Q: Let's start with the two chains. The target is a YbjN domain-containing protein from Pseudomonadota.
Target sequence: MNFHKGTGMLAQKYKYNPLDDVECMFANQTHTTERRNSNEIVVEVSGKWDNMLLFFAWEENMNCLHISCLLNLEPANVNLPSIFELLALLNEDLWVGYFSYWEEMKMPVFKHSLFIDPDEFNFSGKLQQVINIALTECERAYPIFHAVLKQNIAPRKALLPLTIM
Starting binder sequence, 89 residues: MSTKEYDLEVEPKTVKDYDGEDVRAVQVKLTPEDSETGEPTDEVWIFLDDDGDAFYIYVASLTGADSVDLEPTAENGNVIREIVERLGR

The predicted pose of the binder on its target:
Amino acid sequence: MNFHKGTGMLAQKYKYNPLDDVECMFANQTHTTERRNSNEIVVEVSGKWDNMLLFFAWEENMNCLHISCLLNLEPANVNLPSIFELLALLNEDLWVGYFSYWEEMKMPVFKHSLFIDPDEFNFSGKLQQVINIALTECERAYPIFHAVLKQNIAPRKALLPLTIM
Amino acid sequence: MSTKEYDLEVEPKTVKDYDGEDVRAVQVKLTPEDSETGEPTDEVWIFLDDDGDAFYIYVASLTGADSVDLEPTAENGNVIREIVERLGR
């Protein structure tokens, strides 16, 4: 069935699933990609410091793609007040996305969500930009999280790298 | 663990922390010995406590490429050992 709007996009009987595009983006041989189901993809990406896990979750009812990047940093001793202070300070400087602490996984995570409009010009380019931002911000934040979670450095001291920029 | 040979440029610094307090530091710029340009590719910042002991080590690329394979910890071997030896003079 063809559907014409002023946006130039044809609506089809099947609903668009952006995870098909995500799967294609990571179809090279340097990443380990797992399509867990129709709504979830996990990608292991090599980073400067450690491997990272990109998690993509499709919420069809909201037309929302959730993007998460998990840092492989488990705390030596959990100090929730310090972790929450660090998150508040780190997030003040972010333009896109935010960091959270995933208590069940005991890992810091960068999160961002996109509302999907398949009629949007260059949606694939926007998705790639968000992925690049997530990876870049996680690379930048890794040593800061490491300082707090592994070395018990106070959050305001752990942010010293940001003050020398 | 990779091992690389670097020329080191070491400079003492004082920086402000997030509370505005002075923190003593050492900036170490790393230039690979086989460098074609002779320019540093990476830097290490060693932040010092009041006793002069390192409490925080930060590594950054100056070229945007990941050319130094270091964790931001005192456990990184060759580069951190060389930095500590130079600071001990």
How does this binder sit on its target?

A: Both the poses and the binding outcomes discussed here are computed, not measured in a laboratory. In the model, the binder lays its strands against the target's C-terminal stretch, from Arg156 to Ile164, and against a neighbouring patch of Trp49, Pro143 and His146. Binder Tyr56 sits centrally, packing on target Ala147, Ile153, Lys157, Leu160 and Pro161, and its side chain hydrogen-bonds to the backbone of Ala158. Around it, Val23, Phe47 and Phe55 cover Leu160, while Val15, Trp45 and Tyr58 reach Ile164. At one edge, Asp17 pairs with Lys157 and Asp19 with Arg156. This design is the first reference.

Q: The first mutant has four substitutions: tyrosine in place of Trp45, which packs on target Ile164; lysine in place of Tyr56, the central residue; tyrosine in place of Asp66, a loop residue against target Lys48; and tryptophan in place of Glu71, which has no steady contact. Is it a worse binder than the reference?

A: Yes, it is predicted to bind worse, so the reference stays. The model offers no trustworthy pose, so new contacts can't be read. One plausible reason is that Lys56 puts a positive charge near target Lys157, where an aromatic ring had been.

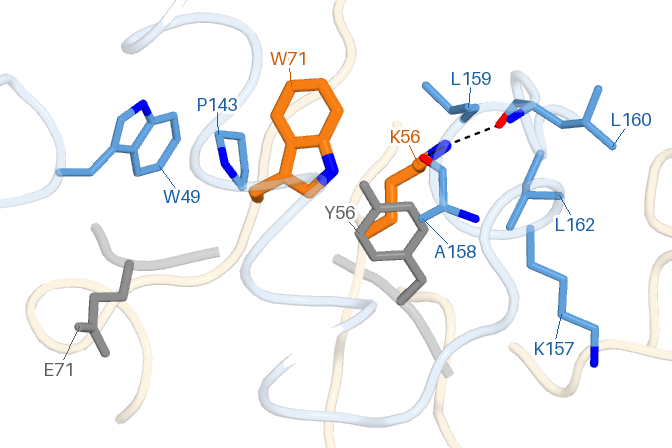
Lysine in place of Tyr56 and tryptophan in place of Glu71, with the old side chains gray, the new ones orange and target residues including Trp49, Lys157 and Leu160 blue. In every panel, a dashed line is a polar contact in that particular model; the text follows the consensus of the predictions, so the two can differ.

Q: Now put leucine in place of Trp45 and tyrosine in place of Phe47. These are neighbours on strand 3, the first packing on target Ile164 and the second on Leu160. Gain, loss, or no real change in binding?

A: A predicted loss, and the reference is unchanged. Again the pose is too uncertain to show what the new residues touch. Perhaps the smaller, non-aromatic Leu45 covers less of the target, but the two substitutions can't be separated.

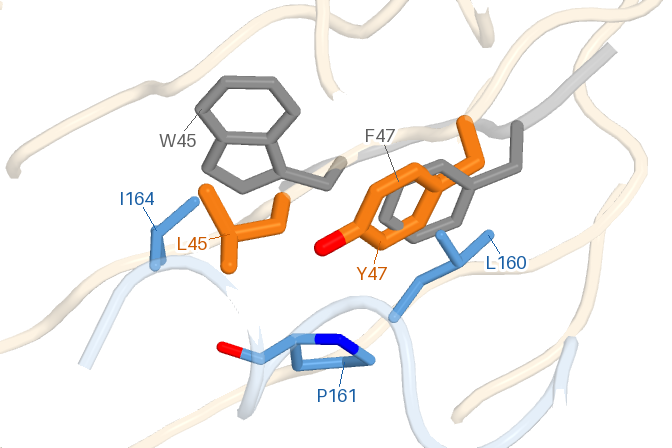
Leucine in place of Trp45 and tyrosine in place of Phe47, near target Leu160, Pro161 and Ile164.

Q: Take valine in place of Phe47, which covers target Leu160, together with alanine in place of Val59, a strand 4 residue packing on target Trp49. Stronger or weaker?

A: Much weaker, by prediction, and the reference holds. No reliable pose comes with this mutant. Both substitutions shrink a hydrophobic side chain, so lost greasy contact is a reasonable inference, with the blame shared between them.

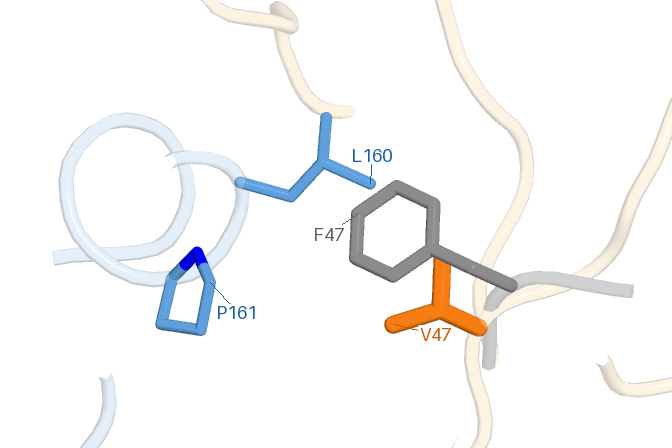
Valine in place of Phe47, near target Leu160 and Pro161.

Q: The next mutant has isoleucine in place of Leu8, which makes no steady contact; glutamate in place of Lys16, whose backbone hydrogen-bonds to target Thr163; arginine in place of Tyr18, a loop residue packing on target Leu89, Arg156 and Leu159; and valine in place of Pro72, which packs on target Trp49, Pro143 and His146. Is it likely to gain or lose affinity?

A: It is likely to lose a great deal of affinity, so none of this is kept. The modelled contacts aren't dependable. Arg18 would bring a positive charge towards target Arg156, which may contribute.

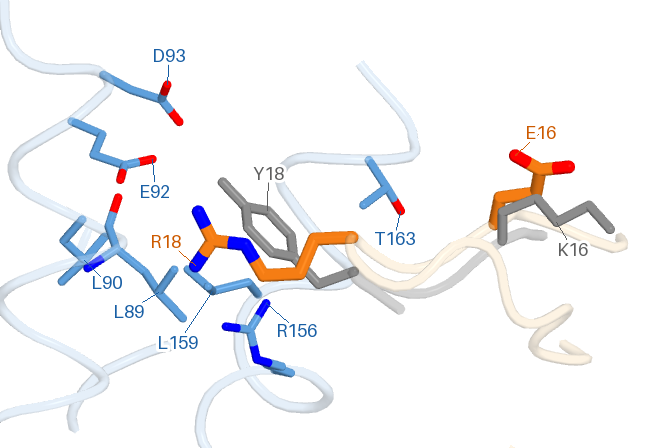
Arginine in place of Tyr18 and glutamate in place of Lys16, with the mutant laid onto the reference's pose, near target Leu89, Arg156, Leu159 and Thr163.

Q: Keep valine in place of Pro72, again losing proline's packing on Trp49, Pro143 and His146, and add glutamate in place of Asp69, which only grazes target Lys48. Is this a worse binder than the reference?

A: Yes, far worse by prediction, and the reference remains. There is no settled pose to inspect. The contacts don't explain so large a drop: Glu69 keeps the negative charge, and Val72 is still hydrophobic.

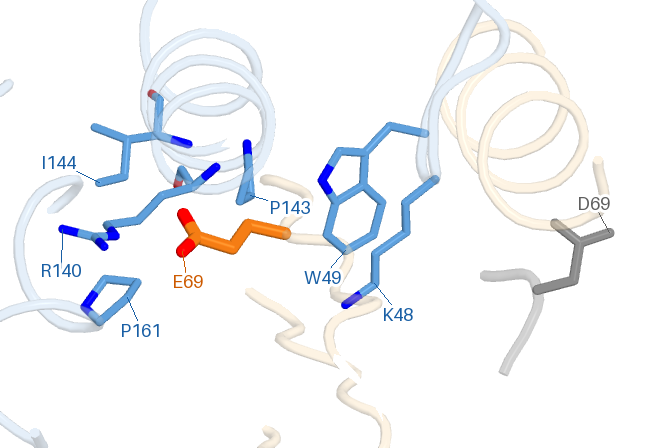
Glutamate in place of Asp69, with the mutant laid onto the reference's pose, near target Lys48, Trp49 and Pro143.

Q: Four more go in together: threonine in place of Asp17, which forms a salt bridge with target Lys157; valine in place of Tyr18, on Leu89, Arg156 and Leu159; histidine in place of Phe47, on Leu160; and asparagine in place of Pro72, on Trp49, Pro143 and His146. Gain, loss, or no real change?

A: A large predicted loss; the reference stands. The new contacts can't be placed with confidence. Threonine has no charge to offer Lys157, which probably hurts, although three other contact residues change as well.

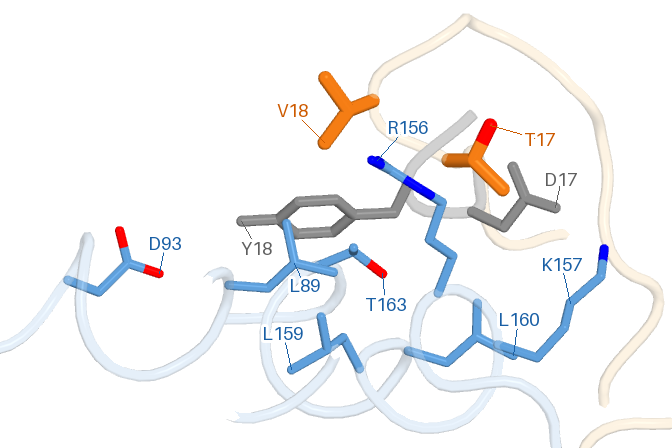
Valine in place of Tyr18 and threonine in place of Asp17, with the mutant laid onto the reference's pose, near target Leu89, Arg156, Lys157 and Leu159.

Q: Consider asparagine in place of Asp17, the partner of Lys157; leucine in place of Phe47, on Leu160; tyrosine in place of Phe55, which packs on Lys157 and Leu160; and asparagine in place of Val59, on Trp49. Would the result be stronger or weaker?

A: Considerably weaker, the prediction says, so nothing carries forward. The model commits to no pose. Asn59 sets a polar group where a hydrophobic one met Trp49, a likely cost, but it can't be isolated from the rest.

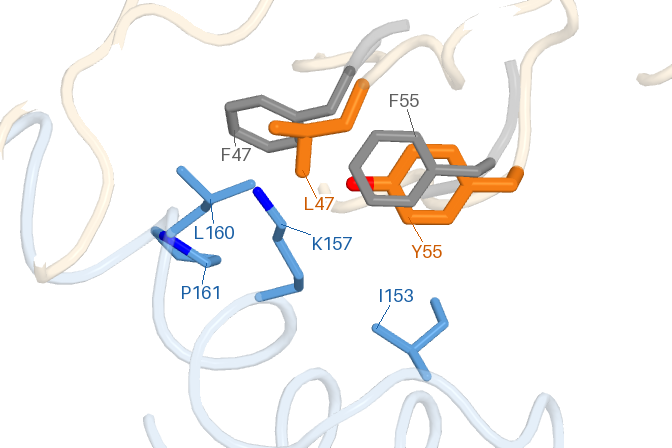
Tyrosine in place of Phe55 and leucine in place of Phe47, with the mutant laid onto the reference's pose, near target Ile153, Lys157, Leu160 and Pro161.

Q: Strand 1 alone changes next: asparagine in place of Val15, which packs on target Ile164, and serine in place of Asp17, which pairs with Lys157. Is affinity likely to rise or fall?

A: It is likely to fall steeply, and the reference is kept. The interface is not resolved well enough to list new contacts. The pair trades a greasy contact for a polar group and removes a charge facing Lys157, and either could matter.

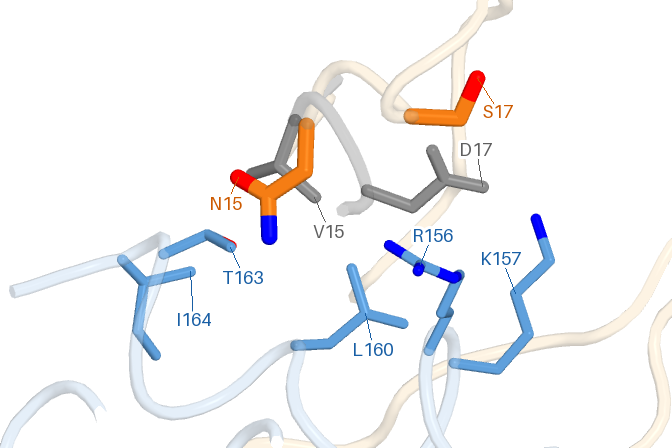
Serine in place of Asp17 and asparagine in place of Val15, with the mutant laid onto the reference's pose, near target Lys157, Thr163 and Ile164.

Q: Try histidine in place of Tyr18, on Leu89, Arg156 and Leu159; alanine in place of Val23, on Leu160; arginine in place of Tyr58, on Pro143, Pro161 and Ile164; and glutamine in place of Glu71, which has no steady contact. Does this mutant bind worse than the reference?

A: Yes, it is expected to bind far worse. The reference is untouched, and the pose is not one to rely on. Arg58 would place a charge among Pro143, Pro161 and Ile164, a poor match for greasy neighbours, though it does not act alone.

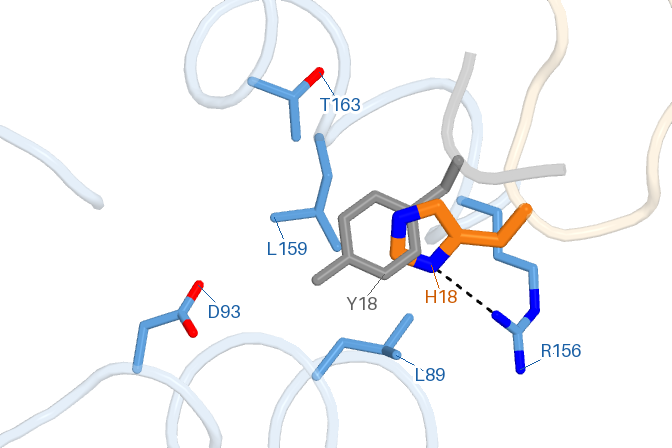
Histidine in place of Tyr18, near target Leu89, Asp93, Arg156 and Leu159.

Q: What about methionine in place of Tyr58, which packs on Pro143, Pro161 and Ile164, with phenylalanine in place of Pro72, on Trp49, Pro143 and His146? Gain, loss, or no real change?

A: Loss, and a large one in the prediction, so the reference continues. The model gives no firm pose. Both newcomers are hydrophobic, so polarity isn't the problem; Met58 lacks the tyrosine's ring, but the contacts don't settle the cause.

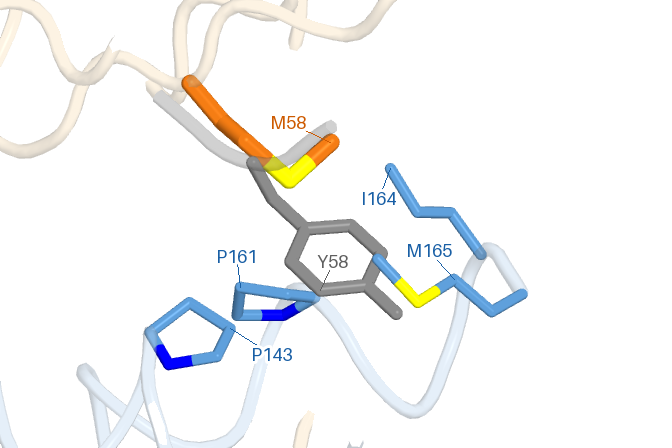
Methionine in place of Tyr58, near target Pro143, Pro161, Ile164 and Met165.

Q: Move to residues with little or no contact: aspartate in place of Thr37, valine in place of Ile57 and aspartate in place of Asn76, none steadily touching the target, plus glutamine in place of Ser61, which only brushes Lys48. Stronger or weaker?

A: Stronger, by prediction. All four substitutions carry forward, and this mutant becomes the reference. The new residues add no steady contact, and Gln61 still just brushes Lys48. Instead, the unchanged Leu70 on strand 5 now packs on target Trp49 and Pro143. That extra greasy contact may help, but how the substitutions bring it about is unclear.

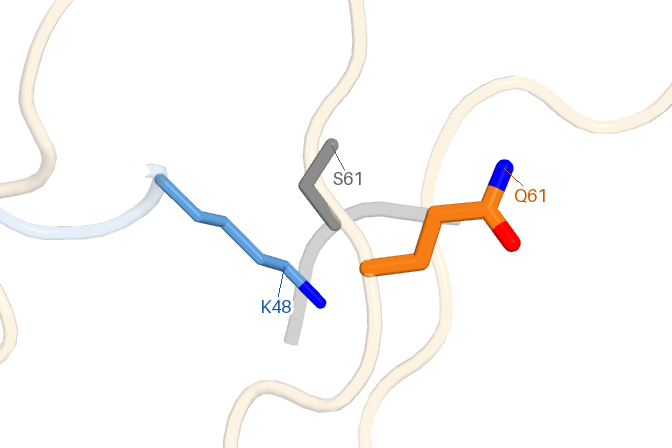
Glutamine in place of Ser61, with the old binder laid onto the new pose, near target Lys48.

Q: From this new reference, place arginine at Tyr18, on Leu89, Arg156 and Leu159; valine at Phe55, on Lys157 and Leu160; lysine at Tyr56, the central residue bonded to Ala158's backbone; and leucine at Val57, which touches nothing steadily. Is affinity likely to be gained or lost?

A: Lost, and heavily, according to the prediction; the reference stays. Contacts in this mutant remain undefined. Arg18 and Lys56 add positive charge near Arg156 and Lys157, a plausible source of repulsion.

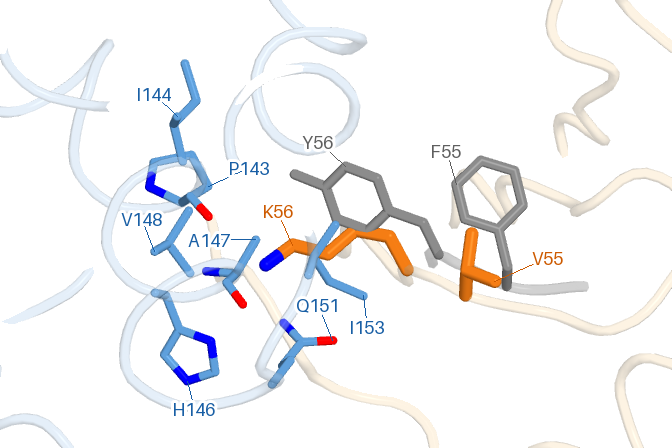
Lysine in place of Tyr56 and valine in place of Phe55, with the mutant laid onto the reference's pose, near target Pro143, Ala147 and Ile153.

Q: Now glutamate in place of Asp17, the partner of Lys157, and lysine in place of Leu70, which packs on target Trp49, Tyr142, Pro143 and His146. Is this a worse binder than the reference?

A: Yes, much worse by prediction, and neither substitution is kept. No dependable pose emerges. Glutamate keeps the charge at position 17, so Lys70, which brings a charge into a largely aromatic and greasy patch, is the likelier suspect, though this pair can't prove it.

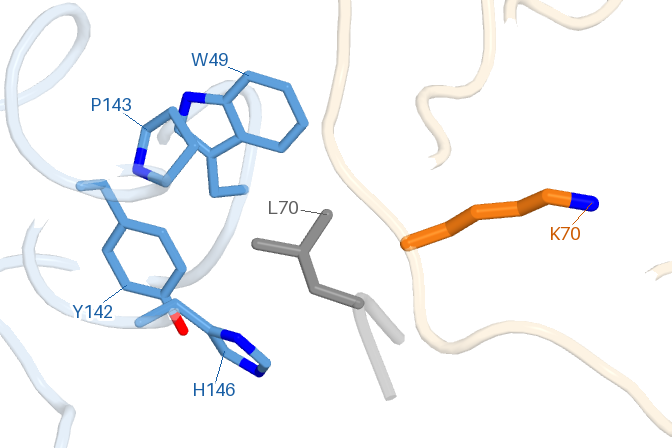
Lysine in place of Leu70, with the mutant laid onto the reference's pose, near target Trp49, Tyr142, Pro143 and His146.

Q: Next come asparagine in place of Tyr18, on Leu89, Arg156 and Leu159; alanine in place of Asp19, which forms a salt bridge with Arg156; glutamate in place of Tyr58, on Pro143, Pro161 and Ile164; and methionine in place of Ser67, which skims Lys48. Gain, loss, or no real change?

A: A large loss is predicted, leaving the reference as it was. The new arrangement can't be read reliably. Ala19 cannot pair with Arg156, which probably costs something, but the other changes are just as much in play.

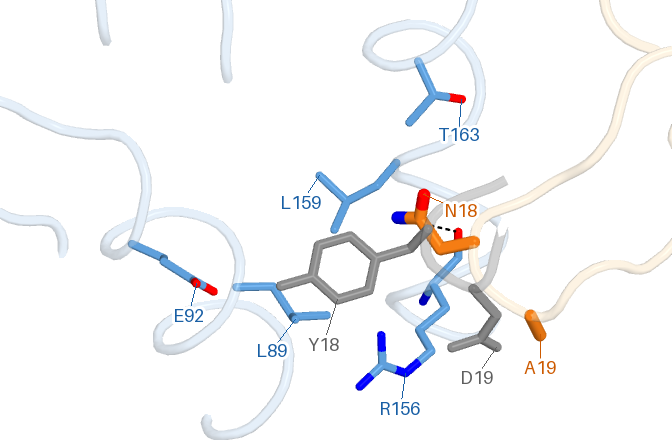
Asparagine in place of Tyr18 and alanine in place of Asp19, near target Leu89, Glu92, Arg156 and Leu159.

Q: Suppose tryptophan replaces Tyr18, on Leu89, Arg156 and Leu159; phenylalanine replaces Trp45, on Ile164; isoleucine replaces Tyr56, the central residue; and valine replaces Ser67, which skims Lys48. Stronger or weaker?

A: Far weaker in the prediction, so the reference is retained. Its pose is too doubtful to interpret. Ile56 is greasy but has no hydroxyl to keep the hydrogen bond to Ala158's backbone, which may be part of the story.

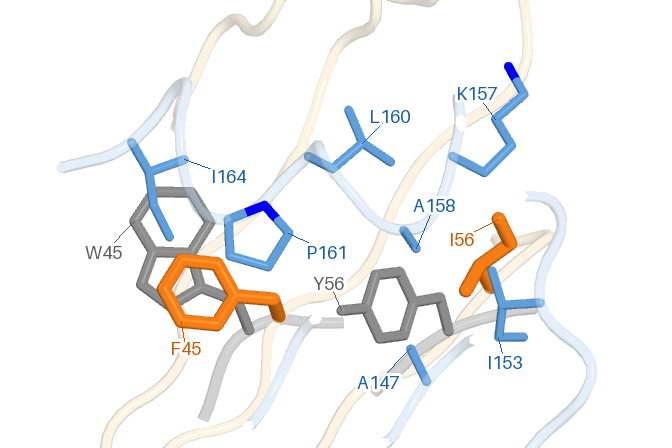
Isoleucine in place of Tyr56 and phenylalanine in place of Trp45, with the mutant laid onto the reference's pose, near target Ala158, Leu160, Pro161 and Ile164.

Q: Another four: lysine in place of Tyr18, on Leu89, Arg156 and Leu159; asparagine in place of Tyr58, on Pro143, Pro161 and Ile164; leucine in place of Val68, which packs on Trp49; and phenylalanine in place of Glu71, lightly touching His146 and Lys150. Is affinity likely to rise or fall?

A: A sharp fall is likely, and the reference does not change. The model can't say where the new side chains settle. Asn58 is small and polar where a ring met greasy residues, a probable weakness among several candidates.

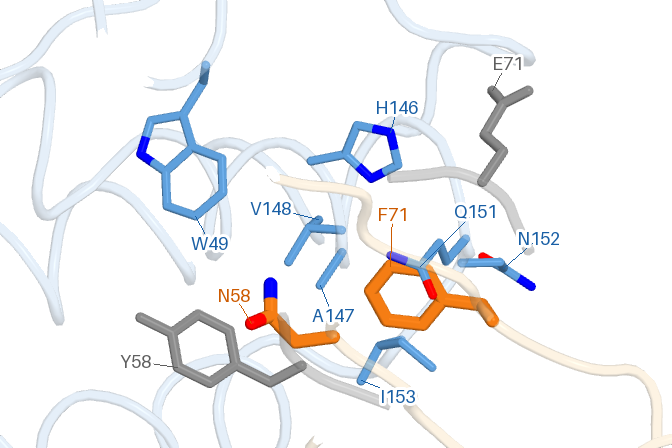
Phenylalanine in place of Glu71 and asparagine in place of Tyr58, with the mutant laid onto the reference's pose, near target Trp49, His146 and Ile153.

Q: Phenylalanine again replaces Trp45, on Ile164, this time with lysine in place of Gln61, which brushes Lys48. Does this mutant bind worse than the reference?

A: Yes, it is predicted to bind worse, and the reference remains. Here the contacts are visible. Phe45 still packs on Ile164, and Phe47 gains Pro161. Lys61 packs on Lys48 and Trp49, its backbone hydrogen-bonds to Lys48, and its side chain bonds to Lys48's backbone. However, Asp19 loses its salt bridge with Arg156, which may outweigh the gains.

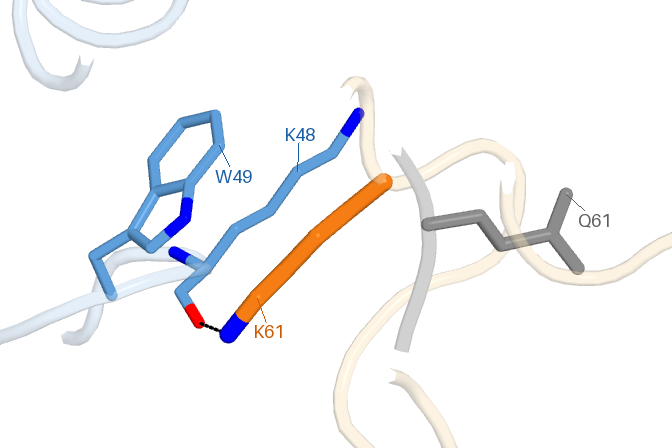
Lysine in place of Gln61, near target Lys48 and Trp49.

Q: Finally, valine replaces Pro72, which in this reference only grazes target Gln151, and threonine replaces Ile83, a strand 6 residue with no steady contact. Gain, loss, or no real change?

A: Gain, and a large one by prediction. Both substitutions carry forward, making this the new reference. Neither Val72 nor Thr83 steadily touches the target. Elsewhere, Leu87 now packs on Trp49, Pro143 and His146, while Leu70 gives up Trp49 and Pro143. The fuller cover from Leu87 may explain the gain, but the share due to each substitution is unknown.

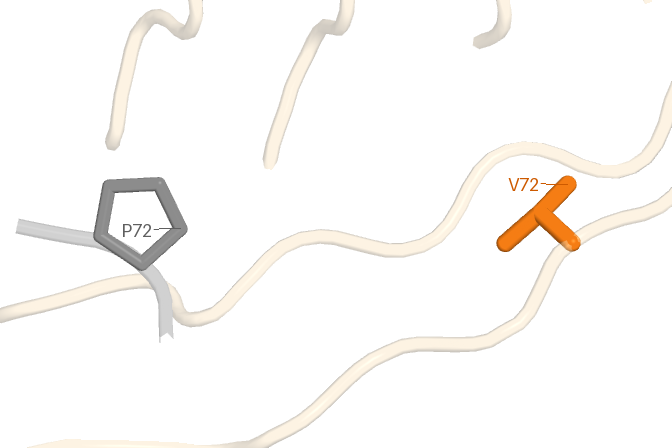
Valine in place of Pro72, with the old binder laid onto the new pose and no target residue close enough to be drawn.

Q: So which design is best overall, and what holds it in place?

A: The last mutant is the best by prediction, far ahead of the starting design. It carries Asp37, Val57, Gln61, Val72, Asp76 and Thr83. The aromatic core and both aspartate salt bridges persist in its modelled interface. Tyr18 also hydrogen-bonds to Glu92, Gln61 to Lys48, and Arg89 forms a salt bridge with Asp50.
Final binder sequence: MSTKEYDLEVEPKTVKDYDGEDVRAVQVKLTPEDSEDGEPTDEVWIFLDDDGDAFYVYVAQLTGADSVDLEVTAEDGNVIRETVERLGR

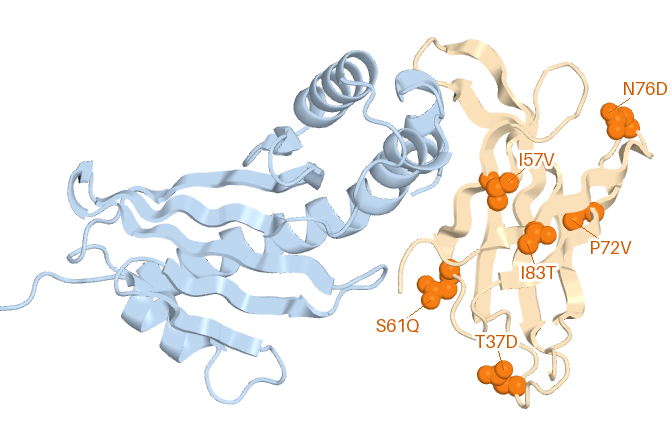
The whole final complex, with the target pale blue, the binder pale orange and the side chains that differ from the start shown as orange spheres.

Q: What, then, does this target want from a binder?

A: The predictions favor an aromatic, greasy centre over Leu160, Pro161 and Ile164: Trp45, Phe47, Phe55, Tyr56 and Tyr58, with Val23 beside them. Every mutant that changes one of these is predicted to be worse, though always alongside other substitutions, so no single position is proven essential. Tyrosine suits position 56 because it combines a ring with a hydrogen bond to Ala158's backbone. Lysine there looks risky beside Lys157, and so do charged groups at position 58.

At the edge, the predictions favor Asp17 facing Lys157, Asp19 facing Arg156, and Tyr18 between them. Positive charge at position 18 looks unwise near Arg156. Glutamate at position 17 remains unresolved, since it was paired with lysine at position 70.

The patch of Trp49, Pro143 and His146 wants a greasy side chain, and the best model supplies it through Leu87. Position 72 depends on context: valine appears in two much weaker mutants and in the best design. Both predicted gains come from substitutions with little or no direct contact, so residues outside the interface deserve attention, while the aromatic core and its flanking aspartates are best left alone.